Side-chain swaps in a minibinder against a bacterial DNA methyltransferase for repair

The starting design was a 63-residue minibinder built from two helices, and it had no reliably predicted position on its target, a bacterial methylated-DNA--protein-cysteine methyltransferase. All structures and binding effects described here were inferred by computation, and none was measured.

Target sequence: MIVYECYTTELGEVAIAACEEGSEGDSKGIVALQFFDMERPLRVGSGWQRGASELTDRAADQLREFIAGQRQSFDLPLTPKGTEFQRRVWEALLKIPFGETRSYSEQARSLGQPRAIRAVARANGANPIAVVIPCHRVIGANGSLTGYAGGLPLKARLLTLEGAHFIAQGTLL

Starting binder sequence: SEKELDEFYEALIQLYYARLKDLAAEFRQAKSSGDYDKAEAVMEEYQKVLDELNEVEDAAYNR

Each mutant carried one swap in the binder and was compared with the parent, meaning the best design up to that point.

1. Y17D replaced a tyrosine in the binder's first helix with a short, acidic aspartate. Without a dependable starting pose, Tyr17 had no contacts that could be assigned. The mutant outperformed the start in silico by a wide margin and became the parent. Asp17 formed salt bridges with Arg118 and Arg122, which lie about a turn apart on a target helix. A carboxylate reaching both positive side chains probably helped fix the binder in place.

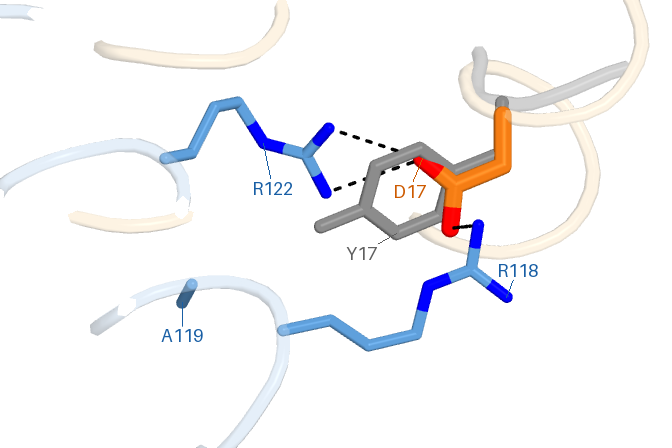
Y17D near target Arg118, Ala119 and Arg122, with the old side chain gray, the new one orange and target residues blue. The close-ups each come from a single predicted structure, whose polar contacts are dashed; a bond that most other predictions lack is treated as absent in the text.

2. D58Y put an aromatic ring in the second helix, where Asp58 rested against target Thr83 and Phe85 and hydrogen-bonded to the backbone of Glu84 and Phe85. Predicted affinity decreased sharply, and the parent was kept. The mutant could no longer be placed with confidence. Aspartate is well suited to accepting hydrogen bonds from exposed backbone NH groups at the start of a helix, a role that bulky tyrosine probably could not fill.

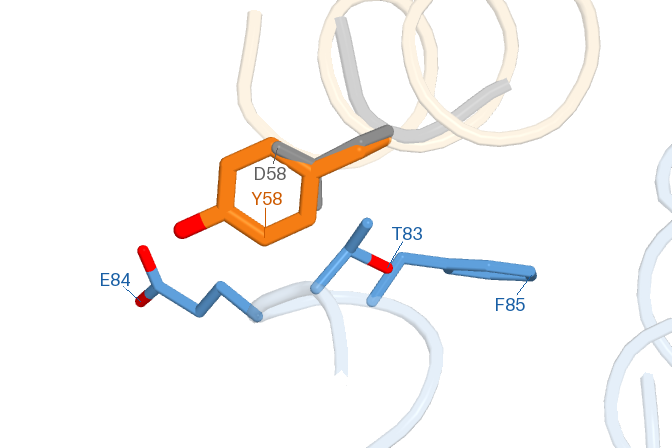
D58Y laid onto the parent's pose, beside target Thr83, Glu84 and Phe85.

3. L50E introduced an acid in the second helix, where Leu50 lay against target Arg122. This mutant scored about level with the parent and was not carried forward. Glu50 made no consistent contact with the target. Being near an arginine was evidently not enough to produce a salt bridge, and the leucine contact seemed dispensable.

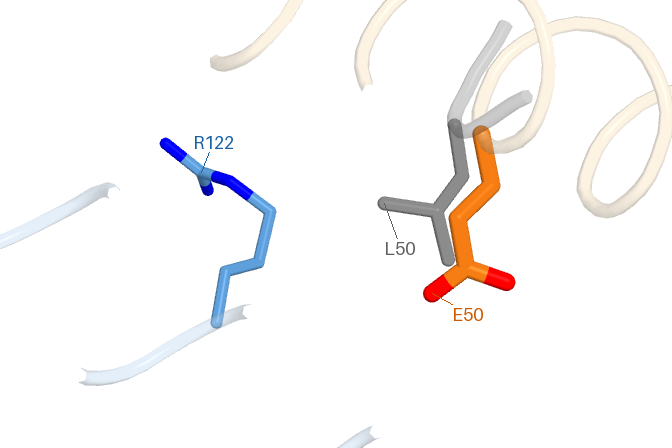
L50E beside target Arg122.

4. Q14D changed a first-helix glutamine that had no lasting contact with the target. The swap was predicted to strengthen binding, so the parent now carried Y17D+Q14D. Asp14 formed a salt bridge with target Arg118. Sitting about one helical turn from binder Asp17, it likely reinforced the acidic surface facing that arginine.

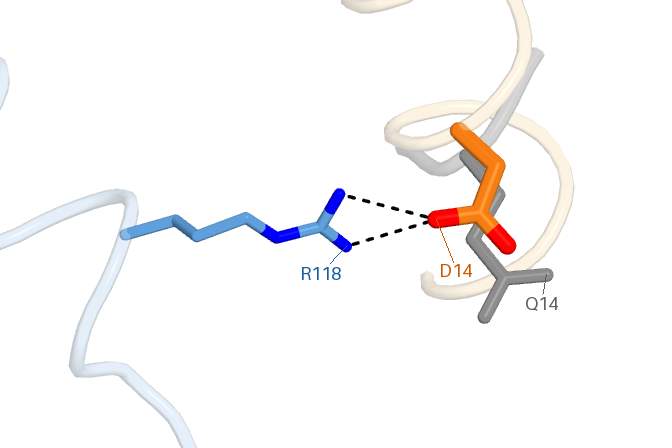
Q14D beside target Arg118.

5. E55Y exchanged a second-helix glutamate that only grazed target Thr83 for tyrosine. Predicted affinity was essentially unchanged, and Glu55 stayed. Tyr55 settled against Thr83, but fuller contact with this target loop residue apparently brought no net benefit.

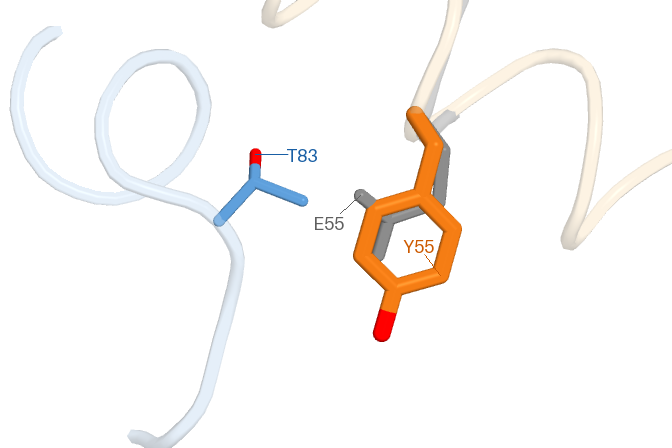
E55Y next to target Thr83.

6. L50E was tried again, now in the parent containing Asp14, where Leu50 only brushed target Arg122. The swap was computed to be roughly neutral and was not retained. As before, Glu50 found no steady partner, which suggested that little depended on the leucine's light contact.

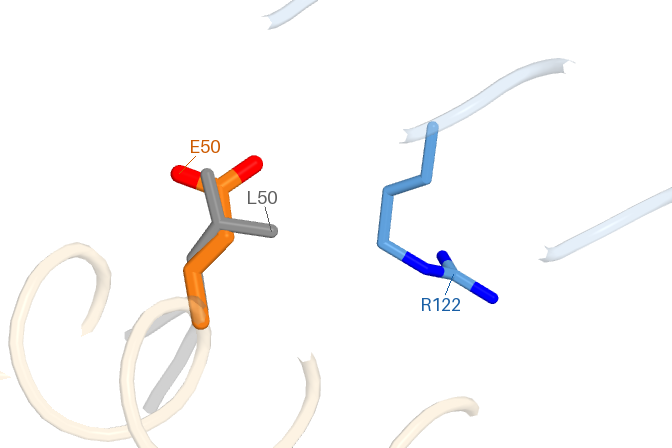
L50E shown with target Arg122.

7. L50K placed lysine at the same position, again replacing the leucine at the edge of target Arg122. The mutant scored below the parent and was set aside. Lys50 had no persistent target contact. Since glutamate had also given up the contact without a penalty, the likelier cause was the added positive charge near an arginine-rich surface. Charges can repel without touching.

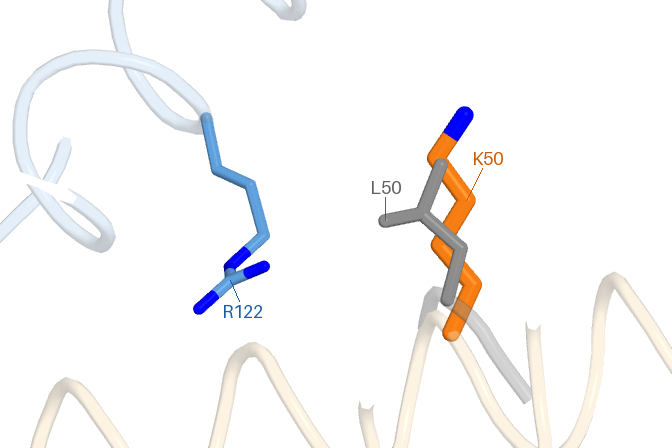
L50K near target Arg122.

8. Y61H altered the end of the second helix. Tyr61 nestled among target Phe85, Gln113, Ala116 and Ala119, while its backbone hydrogen-bonded to target Arg88 and Gln113. The swap was computed to be strongly unfavorable, and tyrosine was kept. His61 preserved the backbone bonds and most of the packing but no longer reached Ala119. Its smaller, more polar ring probably filled this largely nonpolar site less well.

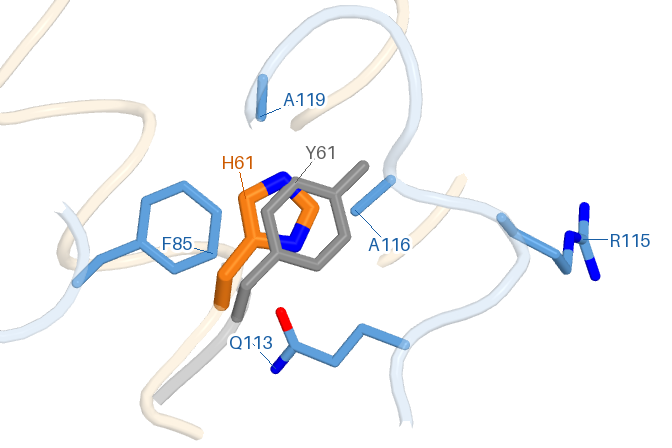
Y61H among target Phe85, Gln113, Arg115, Ala116 and Ala119.

9. D37E lengthened an acidic side chain in the second helix that had no regular contact with the target. The mutant performed much like the parent in silico and was not adopted. Glu37 also stayed clear of the target, consistent with a conservative change away from the interface.

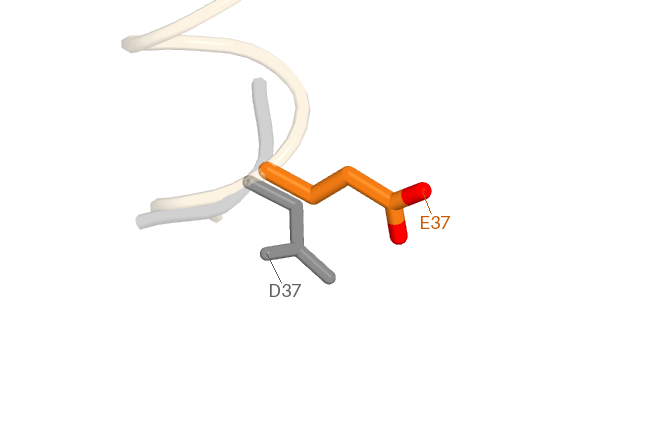
D37E, with no target residue close enough to be drawn.

10. D6N removed the charge from Asp6, a first-helix residue that lay against target Arg115 and formed a salt bridge with it. Predicted binding hardly moved, and the parent stood. Asn6 remained against Arg115 and hydrogen-bonded to it, while binder Arg63 came close to that same positive residue. The hydrogen bond may have been an adequate substitute for the salt bridge.

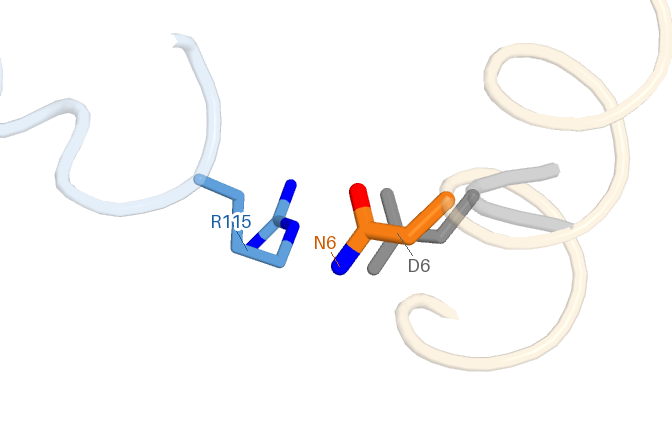
D6N beside target Arg115.

11. Q47N shortened a second-helix glutamine that made glancing contact with target Arg43. The mutant scored about the same as the parent, so Gln47 remained. Asn47 held no steady contact with the target, implying that the original one had contributed little.

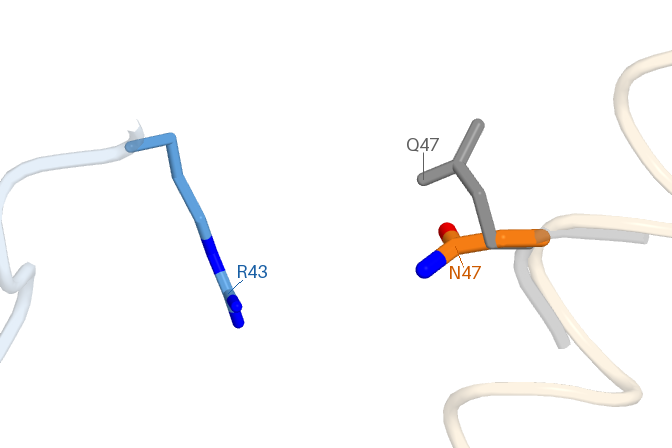
Q47N near target Arg43.

12. Y61N put a small amide in place of the ring that sat among target Phe85, Gln113, Ala116 and Ala119. This mutant underperformed severely in silico and was dropped. No reliable pose emerged, so its contacts could not be described. Together with the histidine result, this suggested that the site depended on the broad packing surface of tyrosine.

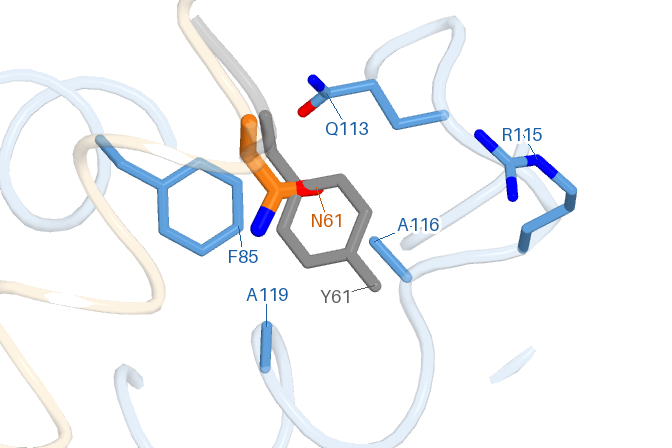
Y61N with target Phe85, Gln113, Arg115, Ala116 and Ala119.

13. D17W substituted tryptophan for the aspartate that bridged target Arg118 and Arg122. The swap was predicted to weaken binding, and Asp17 was retained. Trp17 lay against both arginines, and binder Asn54 gained a hydrogen bond to Arg122. Aromatic rings can pair favorably with arginine, but here the new contacts apparently did not repay the loss of the salt bridges.

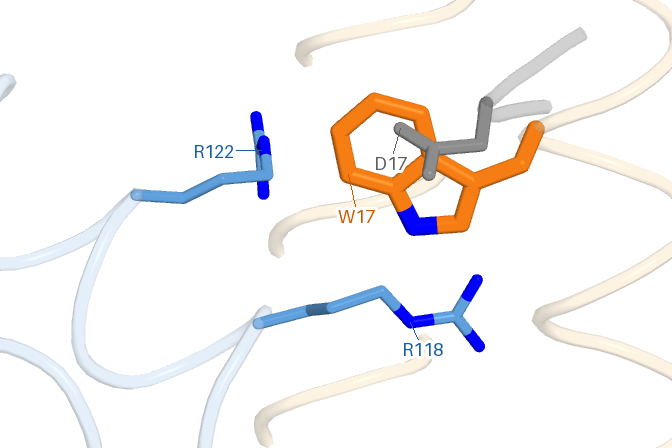
D17W beside target Arg118 and Arg122.

14. Q47Y brought a larger side chain to the position where glutamine skimmed target Arg43. The computed effect was negligible, and the parent was unchanged. Tyr47 hydrogen-bonded to Arg43. A bond at the rim of an interface competes with water, which may be why neither making this contact nor losing it mattered.

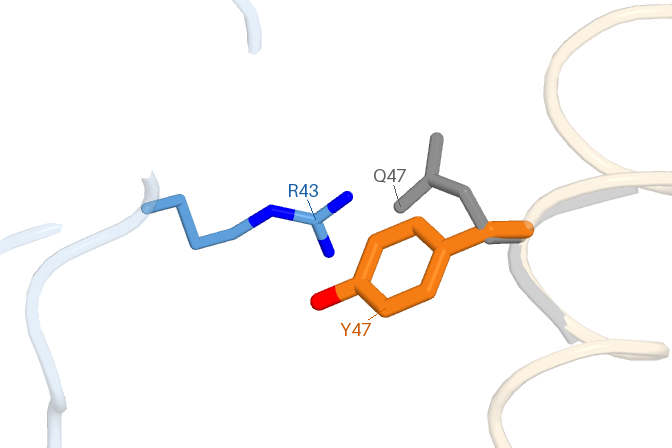
Q47Y next to target Arg43.

15. L53F enlarged a second-helix leucine that leaned on target Arg122. The mutant scored far below the parent and was discarded. Phe53 still touched Arg122, but binder Asp17 lost its salt bridge to target Arg118, and binder Arg63 approached the like-charged target Arg115. The ring may have shifted how the binder sat. Because that same approach had been tolerated with D6N, the lost bridge was the more plausible cost.

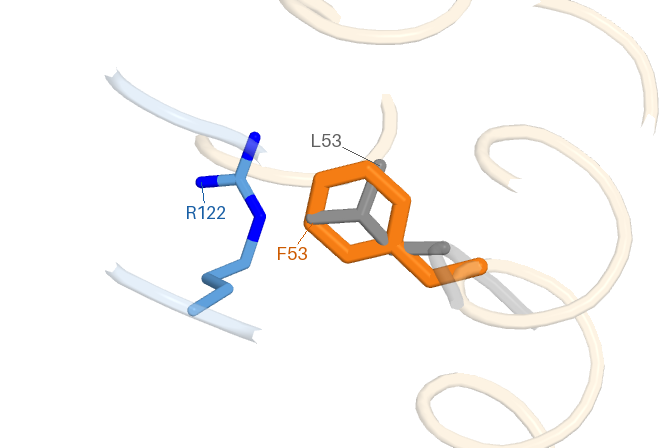
L53F beside target Arg122.

16. D58H placed histidine where aspartate contacted target Thr83 and Phe85 and bonded to the backbone of Glu84 and Phe85. Predicted affinity decreased, and Asp58 stayed. His58 lay against all of these residues and kept the hydrogen bond to Phe85, but not the one to Glu84. Partial preservation of the backbone bonding could explain why histidine cost less than tyrosine had.

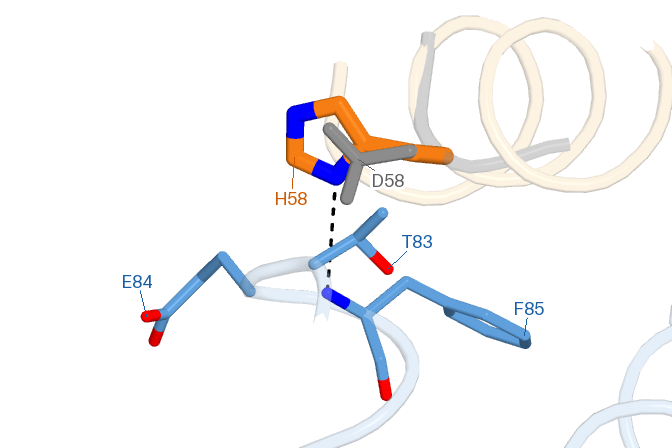
D58H with target Thr83, Glu84 and Phe85.

17. E55M replaced the glutamate at the fringe of target Thr83 with a flexible, nonpolar methionine. In silico, the mutant roughly matched the parent and was not taken further. Met55 likewise made only marginal contact with Thr83. With acidic, aromatic and aliphatic side chains all faring alike, this position appeared to carry little of the interface.

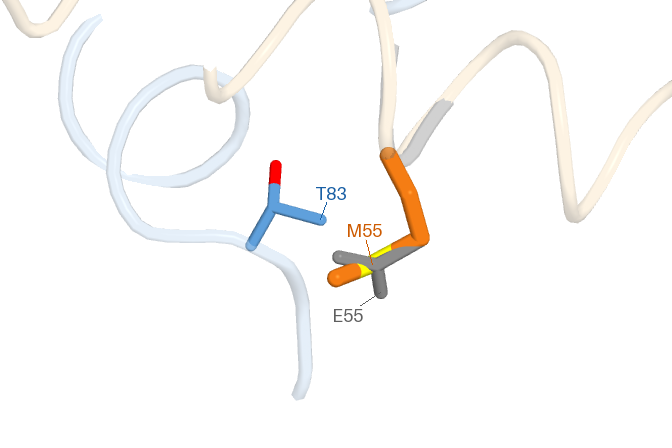
E55M near target Thr83.

18. N62T changed the loop after the second helix, where Asn62 rested on target Glu84 and Phe85 and hydrogen-bonded to target Arg88. The swap was computed to be favorable, and the mutant became the parent. Thr62 fitted against Glu84, Phe85 and Arg88 without that hydrogen bond. Its branched, methyl-bearing side chain may have suited the surface better, though the contacts alone did not settle the reason.

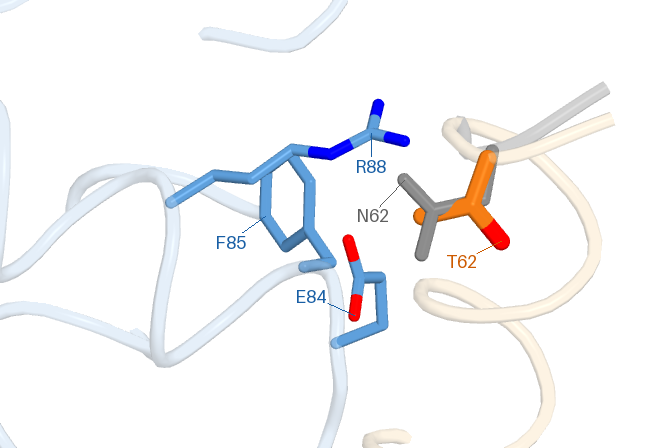
N62T beside target Glu84, Phe85 and Arg88.

The best design overall was Y17D+Q14D+N62T. It scored far above the start and had a confidently predicted interface.

Final binder sequence: SEKELDEFYEALIDLYDARLKDLAAEFRQAKSSGDYDKAEAVMEEYQKVLDELNEVEDAAYTR

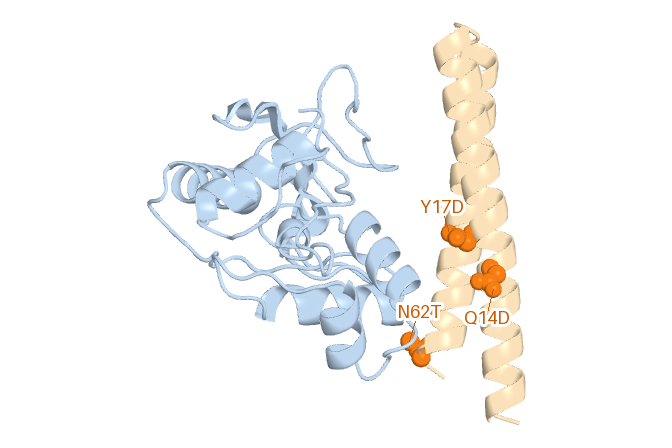
The whole final complex, with the target pale blue, the binder pale orange and the side chains that differ from the start as orange spheres.

The predictions favored, first, an acidic face on the binder's first helix, directed at the target's arginines. Binder Asp6 paired with target Arg115, Glu10 and Asp14 with Arg118, and Asp17 with both Arg118 and Arg122. From the second helix, binder Glu57 also formed a salt bridge with Arg122. Aspartate was the preferred residue among those tried at positions 14 and 17, whereas position 6 accepted asparagine. Glu10 and Glu57 were never swapped, so their roles rested on modelled contacts alone.

Second, the predictions favored a close fit along the end of the second helix and the loop beyond it. This meant aspartate at binder position 58 for the backbone of target Glu84 and Phe85, tyrosine at 61 for the site lined by target Phe85, Ala116 and Ala119, and threonine at 62. Leucine suited position 53, against target Arg122.

The changes to avoid, by the same predictions, were smaller polar residues at binder position 61, aromatic rings at 17, 53 or 58, and a positive charge at 50. Positions 37, 47 and 55 were indifferent to the swaps tried, even when a swap added a contact.